Recognition of an outer membrane beta-barrel by a helical minibinder

The target was an outer membrane beta-barrel protein from Xanthocytophaga. Its binding site spread across several strands and the adjoining loops, where aromatic and aliphatic side chains lay among polar groups.

Target sequence: MRKKNTLFLAVFTIWAVAGRICYSQTDKGHFMVGGSIGNLSFQNDYFGISFSPTVGYFVIDNLVTGLIPSFEYDSFKLPNGNKTKSTSLGVGPFVRYYFGEGKLKPLLNASFLYYKNTTKPGYSPVDPNDPVLEKDHIIKQSYKFIQAGGGVAYFLSKSIAVEGIVNYGHYMDYNILGSDKSNEVNISLGFQIFLGK

Starting sequence of the 76-residue minibinder: MDSSLNKLYRYRKGYQILYSPAKYYIDEYEKNKDITETQKETIRSILTEIKVHTDKYKKAGGDVSAFEKLYDEYFN

Folding the sequences together gives this model.
Amino acid sequence: MRKKNTLFLAVFTIWAVAGRICYSQTDKGHFMVGGSIGNLSFQNDYFGISFSPTVGYFVIDNLVTGLIPSFEYDSFKLPNGNKTKSTSLGVGPFVRYYFGEGKLKPLLNASFLYYKNTTKPGYSPVDPNDPVLEKDHIIKQSYKFIQAGGGVAYFLSKSIAVEGIVNYGHYMDYNILGSDKSNEVNISLGFQIFLGK
Amino acid sequence: MDSSLNKLYRYRKGYQILYSPAKYYIDEYEKNKDITETQKETIRSILTEIKVHTDKYKKAGGDVSAFEKLYDEYFN
């Protein structure tokens, strides 16, 4: 039994090393370009979608850092028939570390994003000459979001991977968001293209 | 994936985009010493417009205590 276990371990080790050679796209000097889709939601009165491109550079083997531009649009149809529309534009740094040597690479991820939000509310005043609730008023606000988590990348080829990541996140501008709970768990699905020599 | 977690996430985004501008306008009205009765009616209309979705978010496990405080202030 022990003699066969030694042989199996040796074969497994050789296989793992060979797999690493085929999927060394996370080496120092490579670029990572990709994106994820999140916050997609459908309800009778609500539509929401977000898109987060990613650009990164491997500063050492398996360690990538870079920027995430982020775009989000939401709309809500009010009972009065009008829509409240919200657009968020964000950007921030991220850091990510890849593990393993095969097609399946575990990863750790952390990011910090600063968002600027523009909202056009659909509310109507009782007095049409109301000086506060003006027609076509646009509300501008900002907030910050930090998150960290882990996931798995599956390499479809030497240059392309799909990924799933579970994050624990925290909103810093709590009072603006109207919630005592400023933490969340989120799941993102995305893809990455690895470029380099 | 748990369907309860999906409902909470979906309703949260709706609540955020409804509550934030409502709070903005209520704060602007409250800068005056005395809010007119017509302005109070407008505030109540705003809170009514978002209450149905806010209740859905609460039922899904969301924290809506900030909204409930405002609602009680203008309806009690």
């Amino acid at each position: 039994m022990r003699k066969k276990n030694t042989l199996f371990l040796a074969v497994f080790t050789i296989w793992a090393v060979a797999g690493r050679i085929c999927y060394s796209q996370t080496d120092k000097g490579h670029f990572m370009v990709g994106g994820s889709i999140g916050n997609l939601s459908f309800q009778n009165d609500y539509f929401g979608i977000s898109f987060s491109p990613t650009v990164g550079y491997f500063v050492i083997d398996n360690l990538v850092t870079g920027l995430i531009p982020s775009f989000e649009y939401d709309s809500f149809k009010l009972p009065n028939g009008n829509k409240t529309k919200s657009t968020s534009l964000g950007v921030g740094p991220f850091v990510r570390y890849y593990f393993g040597e095969g097609k399946l690479k575990p990863l750790l991820n952390a990011s910090f994003l600063y968002y600027k939000n523009t909202t056009k509310p659909g509310y109507s005043p009782v007095d049409p000459n109301d000086p506060v609730l003006e027609k076509d008023h646009i509300i501008k606000q900002s907030y910050k979001f930090i998150q960290a988590g882990g996931g798995v990348a599956y390499f479809l080829s030497k240059s392309i991977a799909v990924e799933g990541i579970v994050n624990y996140g925290h909103y810093m501008d709590y009072n603006i968001l109207g919630s005592d709970k400023s933490n969340e768990v989120n799941i993102s699905l995305g893809f990455q293209i690895f470029l380099g020599k | 994936m748990d369907s309860s977690l999906n409902k909470l996430y979906r309703y949260r985004k709706g609540y955020q985009i409804l509550y934030s501008p409502a709070k903005y306008y209520i704060d602007e009205y409250e800068k005056n010493k005395d809010i007119t009765e017509t302005q109070k009616e407008t505030i109540r209309s705003i809170l009514t417009e978002i209450k149905v979705h806010t209740d859905k978010y609460k039922k899904a496990g969301g924290d809506v205590s900030a909204f409930e405080k405002l609602y009680d202030e203008y309806f009690n």

The binder's first helix made most of the starting contacts, its second met the target loops around Asn80 and Tyr123, and its third touched target Gly178. All structures and changes in binding described here came from computation, not measurement. A script chose the edits, and each candidate was built on the running best and compared with it.

1. The edit T42L replaced binder Thr42, a second-helix residue that rested against target Pro125 and hydrogen-bonded to the backbone of Val126. The mutation was predicted to compromise affinity for the target severely. Leucine reached target Leu133 but kept neither original contact. It has no hydroxyl, and a new nonpolar contact was probably a poor exchange for a hydrogen bond to the loop. The starting design remained the running best.

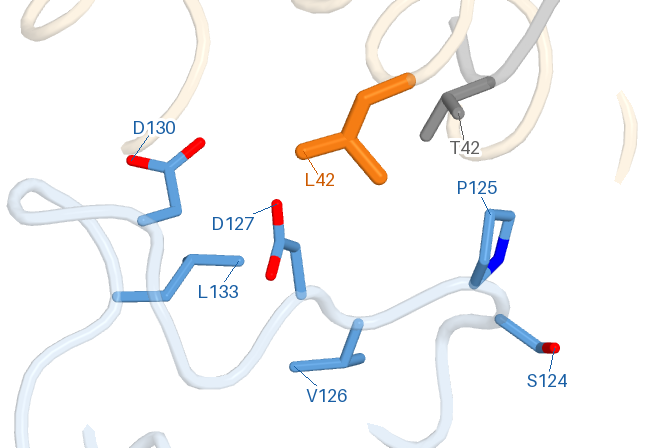
T42L beside target Pro125, Val126 and Leu133, with the old side chain in gray, the new one in orange and target residues in blue. Each close-up shows one of several predicted models, with close polar atoms joined by dashes; the description keeps to bonds found in a majority of the models.

2. The edit E49V changed binder Glu49, also in the second helix, which touched target Asn80 and Tyr123 and hydrogen-bonded to the Asn80 backbone. Edited in this way, the binder was expected to bind less strongly. Valine only grazed target Leu78 and Pro79, and binder Pro21 and Ala22 lost their packing against target Tyr123. A short hydrocarbon apparently could not replace a carboxylate that reached the loop backbone, and the edit was dropped.

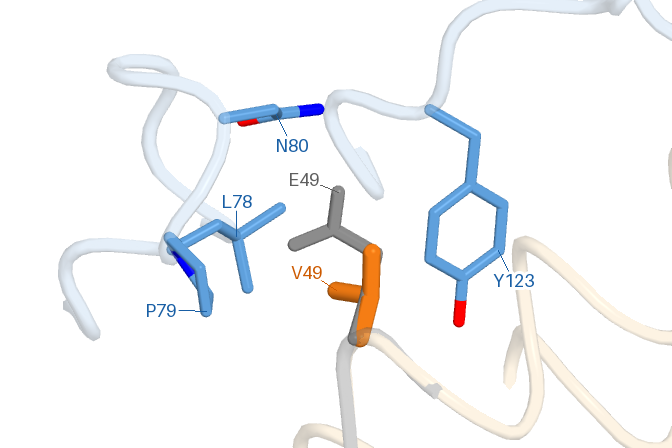
E49V with target Leu78, Pro79, Asn80 and Tyr123.

3. This candidate combined K13D and E49R. Binder Lys13, in the first helix, lay against target Tyr46 and formed a salt bridge with Glu72, while binder Glu49 held the backbone of target Asn80. The pair made predicted binding far weaker. The complex could not be modelled reliably, so the new contacts were unknown. Aspartate may have repelled target Glu72, and arginine cannot accept a hydrogen bond as glutamate does, but the two effects could not be separated. Neither edit was kept.

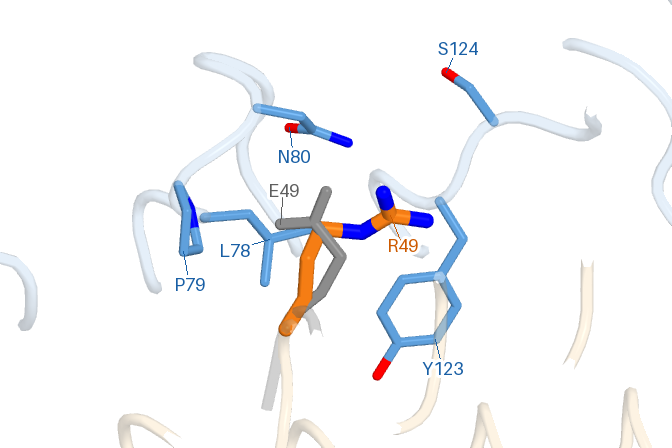
E49R, with the variant laid onto the earlier design's pose, near target Leu78, Pro79, Asn80 and Tyr123.

4. The edits T42Y and I50L both fell in the second helix, where Thr42 bonded to the backbone of target Val126 and Ile50 leaned on target Tyr123. Here the edits lowered computed binding sharply. The new tyrosine contacted target Ser124, Val126 and Asp127, bonding to the backbone of Ser124 instead of Val126, and the leucine scarcely reached target Tyr123. As with T42L, loss of the original hydrogen bond was a plausible cause, though I50L may have contributed. The candidate was set aside.

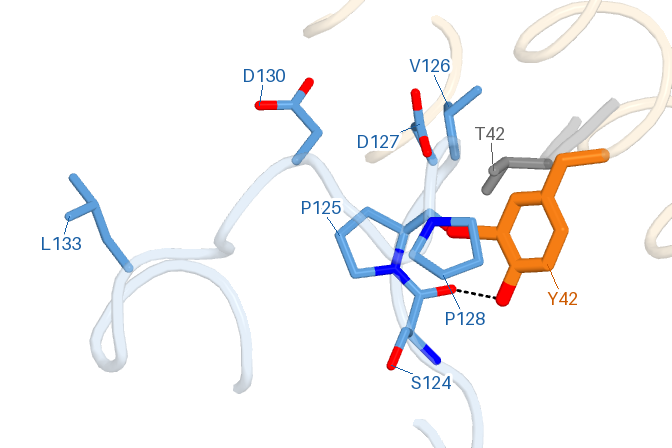
T42Y against the target loop containing Ser124, Pro125, Val126 and Asp127.

5. The edits I17Q, T42F and D63W came together. Binder Ile17, in the first helix, sat among target Tyr46, Asp74, Ser75, Phe76 and Ser86. Binder Thr42 held the backbone of target Val126, and binder Asp63, in a loop, bonded to the backbone of target Asp180 despite their like charges. The mutations were predicted to compromise affinity. Glutamine touched target Phe76 and hydrogen-bonded to Ser86, phenylalanine met target Tyr123, Ser124, Pro125 and Leu133, and tryptophan lay against target Lys181. These contacts seemingly did not repay the two lost bonds to the target backbone, although no single edit could be blamed. All three were discarded.

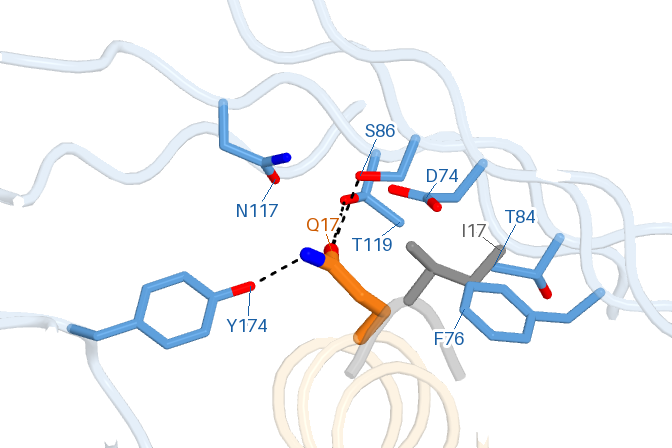
I17Q among target Asp74, Phe76, Thr84 and Ser86.

6. The edits R10M and Y24H altered the first helix. Binder Arg10 touched target Ser41 and bonded through its own backbone to target Gln43, while binder Tyr24 rested on target His137 and Ile139. With both edits, the binder was expected to bind about as strongly as before. Methionine settled against target Gln43 and Tyr46, and histidine retained the contact with target Ile139. Neither original side chain appeared essential, unless opposing effects had cancelled. The running best was unchanged.

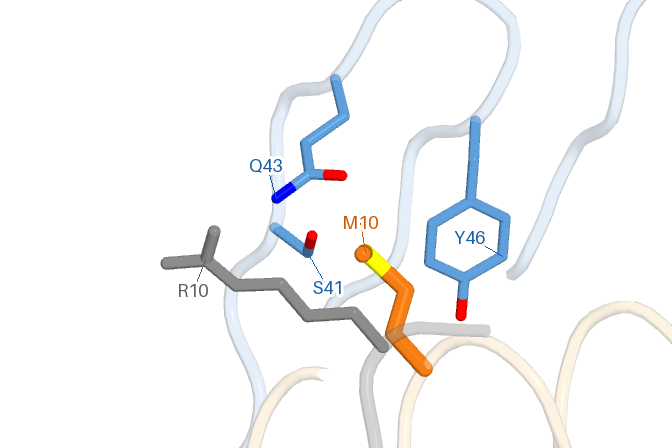
R10M with target Ser41, Gln43 and Tyr46.

7. This candidate carried S3F and L18H. Binder Ser3, in the N-terminal tail, had no steady partner, while Leu18 in the first helix touched target Phe76 and bonded through its backbone to target Tyr123. The edits made predicted binding stronger. Phenylalanine packed against target Leu40 and Phe42 and formed a backbone-to-backbone hydrogen bond with Phe42, as its neighbors in the tail gained contacts too. Histidine kept the leucine's contacts, added target Leu78 and Thr84, and hydrogen-bonded to Thr84. Both sites now joined packing with a hydrogen bond, so either edit might have supplied the gain. This candidate became the running best.

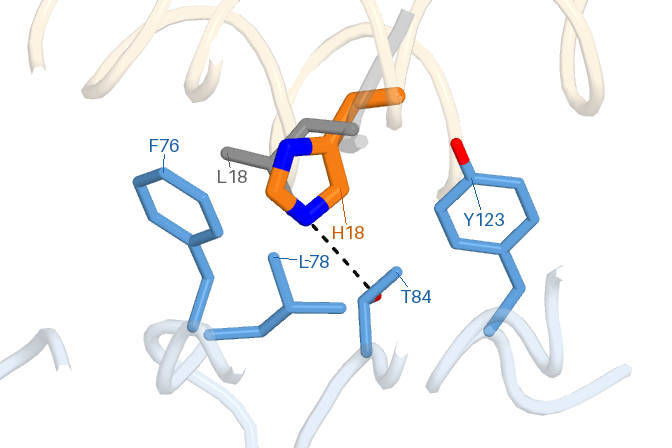
L18H among target Phe76, Leu78, Thr84 and Tyr123.

8. The edit E49I replaced binder Glu49, which now touched target Pro79 and Asn80 and still bonded to the Asn80 backbone. Here the edit lowered modelled binding. Isoleucine packed against target Leu78 and Tyr123, but the hydrogen bond was gone. It made fuller contact than valine had and still fell short, which suggested that the polar link mattered more than nonpolar packing. Glutamate was retained.

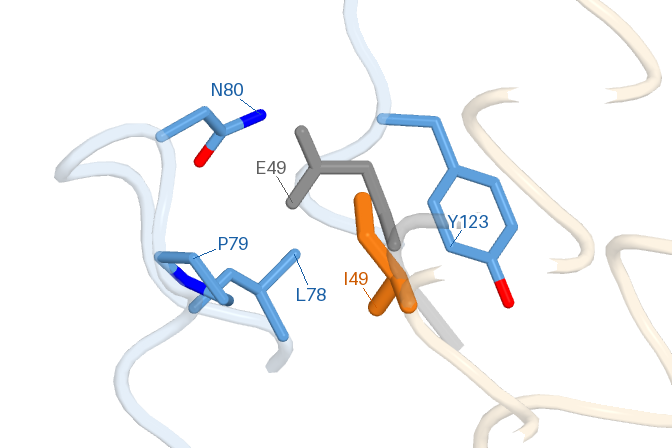
E49I with target Leu78, Pro79, Asn80 and Tyr123.

9. The edit Y9K changed binder Tyr9, early in the first helix, which contacted target Asn39, Glu72 and Glu184 and hydrogen-bonded to Glu72. The mutation was predicted to leave affinity essentially intact. Lysine gave up target Asn39 and Glu72 but formed a salt bridge with Glu184. This acidic patch seemed to accept either a hydroxyl donor or a positive charge in a roughly even trade. The edit was not carried forward.

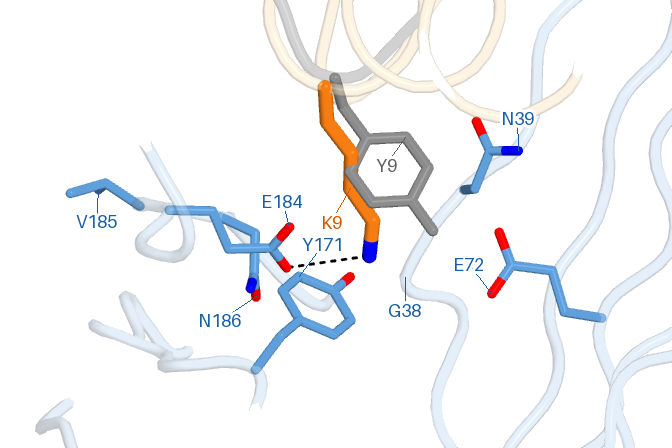
Y9K near target Asn39, Glu72, Tyr171 and Glu184.

10. This candidate paired F3P with R10K. Binder Phe3 lay on target Leu40 and Phe42 and bonded to the Phe42 backbone, while binder Arg10 touched target Tyr46 and hydrogen-bonded to Gln43. So edited, the binder was expected to bind less strongly. Lysine preserved the arginine's contacts and added a salt bridge with target Asp45, but proline found no stable contact, and binder Asp2, Ser4 and Leu5 each lost a partner. Proline lacks both an aromatic ring and a backbone NH, so release of the tail was the likelier cause, though it was not isolated. Both edits were dropped.

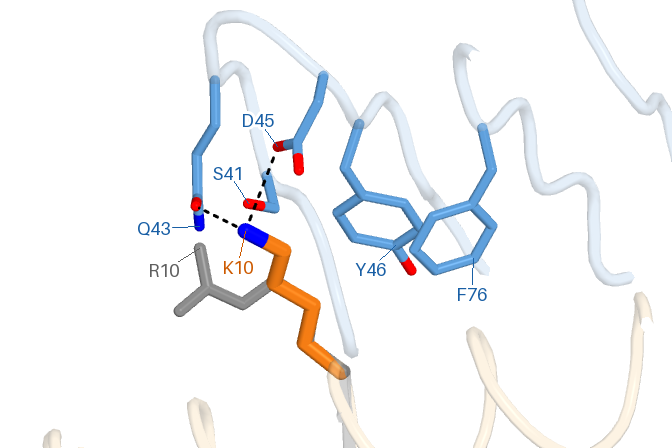
R10K with target Ser41, Gln43, Asp45 and Tyr46.

11. The edit I50A shortened binder Ile50, whose only target partner was Tyr123. It made computed binding stronger. Alanine still touched that tyrosine, and neighboring binder Glu49 gained contacts with target Leu78 and Tyr123. The smaller side chain may have let the second helix settle more comfortably against the loops, although contacts were also lost elsewhere and the explanation remained tentative. The candidate became the running best, now carrying S3F, L18H and I50A.

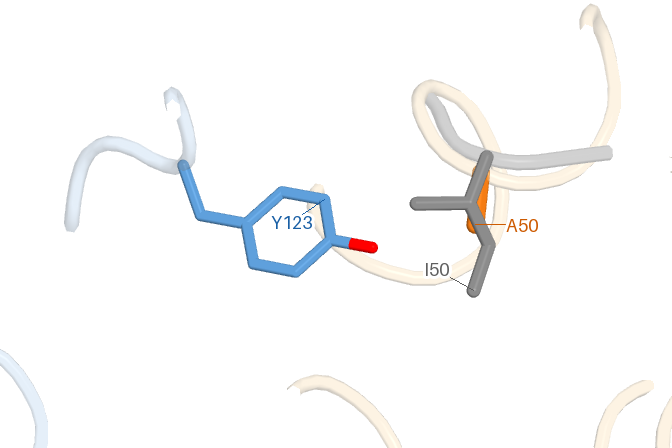
I50A beside target Tyr123.

12. The edits Y25F and T42S were made together. Binder Tyr25, in the first helix, nestled among target Pro121, Tyr123, Val132, Leu133 and Ile139, while binder Thr42 touched target Pro125 and bonded to the Val126 backbone. Here the edits kept predicted binding about steady. Phenylalanine retained all those partners and added target His137, and serine lost target Pro125 but preserved the hydrogen bond. The useful groups therefore seemed to be the ring at binder position 25 and the hydroxyl on a short side chain at position 42. The running best stood.

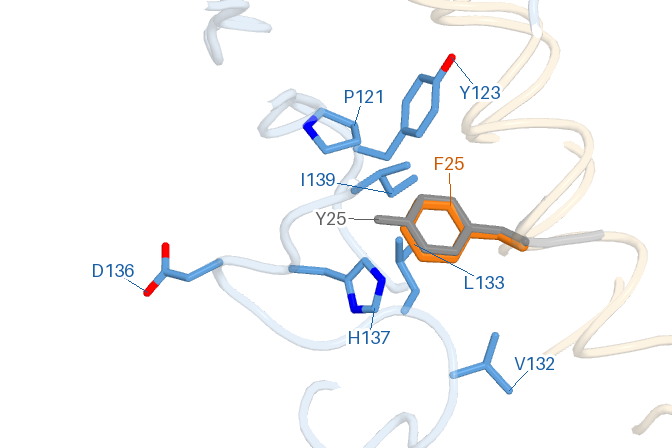
Y25F among target Pro121, Tyr123, Val132, Leu133, His137 and Ile139.

13. This candidate combined F3R and S45E. Binder Phe3 rested on target Leu40 and bonded to the Phe42 backbone, whereas binder Ser45, in the second helix, only brushed target Ser124. The mutations were predicted to compromise affinity. Glutamate made only a glancing contact with target Val126, while arginine had no lasting partner and nearby tail contacts disappeared. The resemblance to the F3P candidate pointed toward loss of the phenylalanine, since arginine has a backbone NH and still did not hold the strand. A cost from S45E could not be excluded, and neither edit was kept.

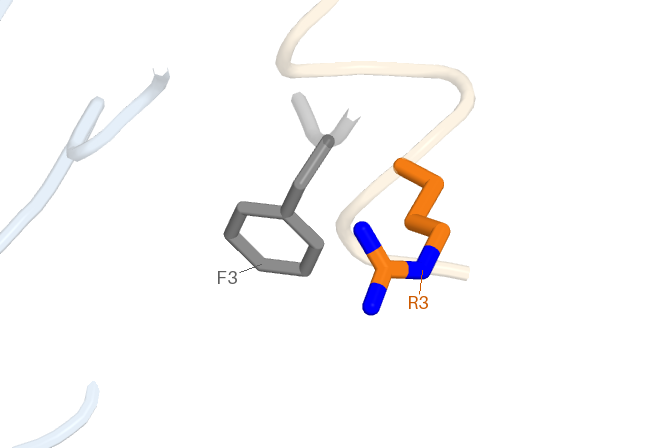
F3R, with the old binder laid onto the new pose and no target residue near enough to be drawn.

14. The edit E49R was now made alone, replacing a binder glutamate that contacted target Leu78, Pro79, Asn80 and Tyr123 and bonded to the Asn80 backbone. With this edit, the binder was expected to bind far less strongly. Arginine touched only target Asn80, without the hydrogen bond, and binder Ala50 lost target Tyr123. Like valine and isoleucine, arginine offers no side-chain acceptor, and its bulk or reversed charge may have added to the cost. Glutamate again stayed.

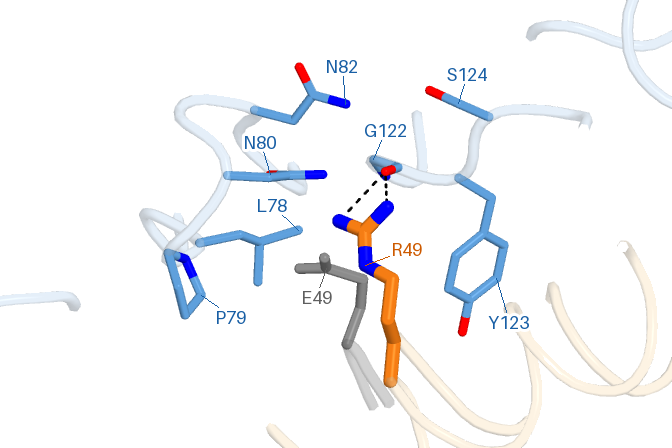
E49R near target Leu78, Pro79, Asn80 and Tyr123.

15. This candidate brought together R10E, I17V and H53F. Binder Arg10 hydrogen-bonded to target Gln43, formed a salt bridge with Asp45 and touched Tyr46. Binder Ile17 lay on target Phe76, Thr84 and Ser86, and binder His53, in the second helix, touched target Phe76 and bonded to the Lys77 backbone. The edits made predicted binding stronger. Glutamate kept target Gln43 and Tyr46 without the salt bridge, valine kept the isoleucine's partners, and phenylalanine gave up the hydrogen bond while packing against both target Phe76 and Leu78. Better coverage of that nonpolar patch was one plausible reason, but the tail's hydrogen bonds also shifted, and no edit could be credited alone. All three were carried forward.

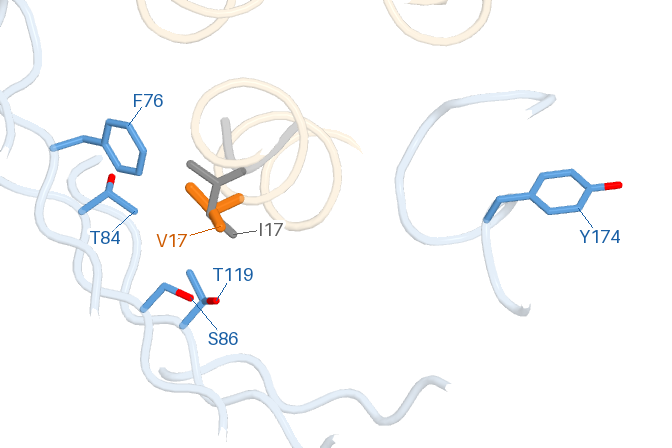
I17V with target Phe76, Thr84 and Ser86.

Candidate 15 was the best design overall, differing from the start by S3F, R10E, I17V, L18H, I50A and H53F. It was predicted to bind far more strongly than the starting design, and its interface was modelled with confidence.

Final sequence: MDFSLNKLYEYRKGYQVHYSPAKYYIDEYEKNKDITETQKETIRSILTEAKVFTDKYKKAGGDVSAFEKLYDEYFN

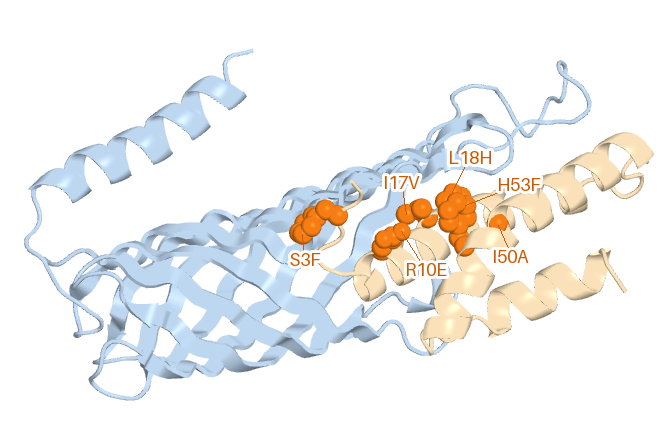
The whole final complex, with the target in pale blue, the binder in pale orange and the side chains that differ from the start as orange spheres.

The predictions favored a binder that covered the target's exposed nonpolar groups while hydrogen-bonding to its backbone. Around target Phe76 and Leu78, the preferred set was valine at binder position 17, histidine at 18 and phenylalanine at 53, while phenylalanine at 3 accompanied a tail docked beside target Leu40 and Phe42. Each of these was tested only alongside other edits. Near target Tyr123, the models favored a small residue at binder position 50 and accepted tyrosine or phenylalanine at 25. Binder positions 9 and 10 appeared more permissive.

The most consistent predicted preferences were glutamate at binder position 49, reaching the backbone of target Asn80, and threonine or serine at 42, reaching that of target Val126. The predictions argued against nonpolar or positive replacements at 49, bulky side chains at 42, and proline or arginine at 3, and more tentatively against reversing the charge of binder Lys13 opposite target Glu72.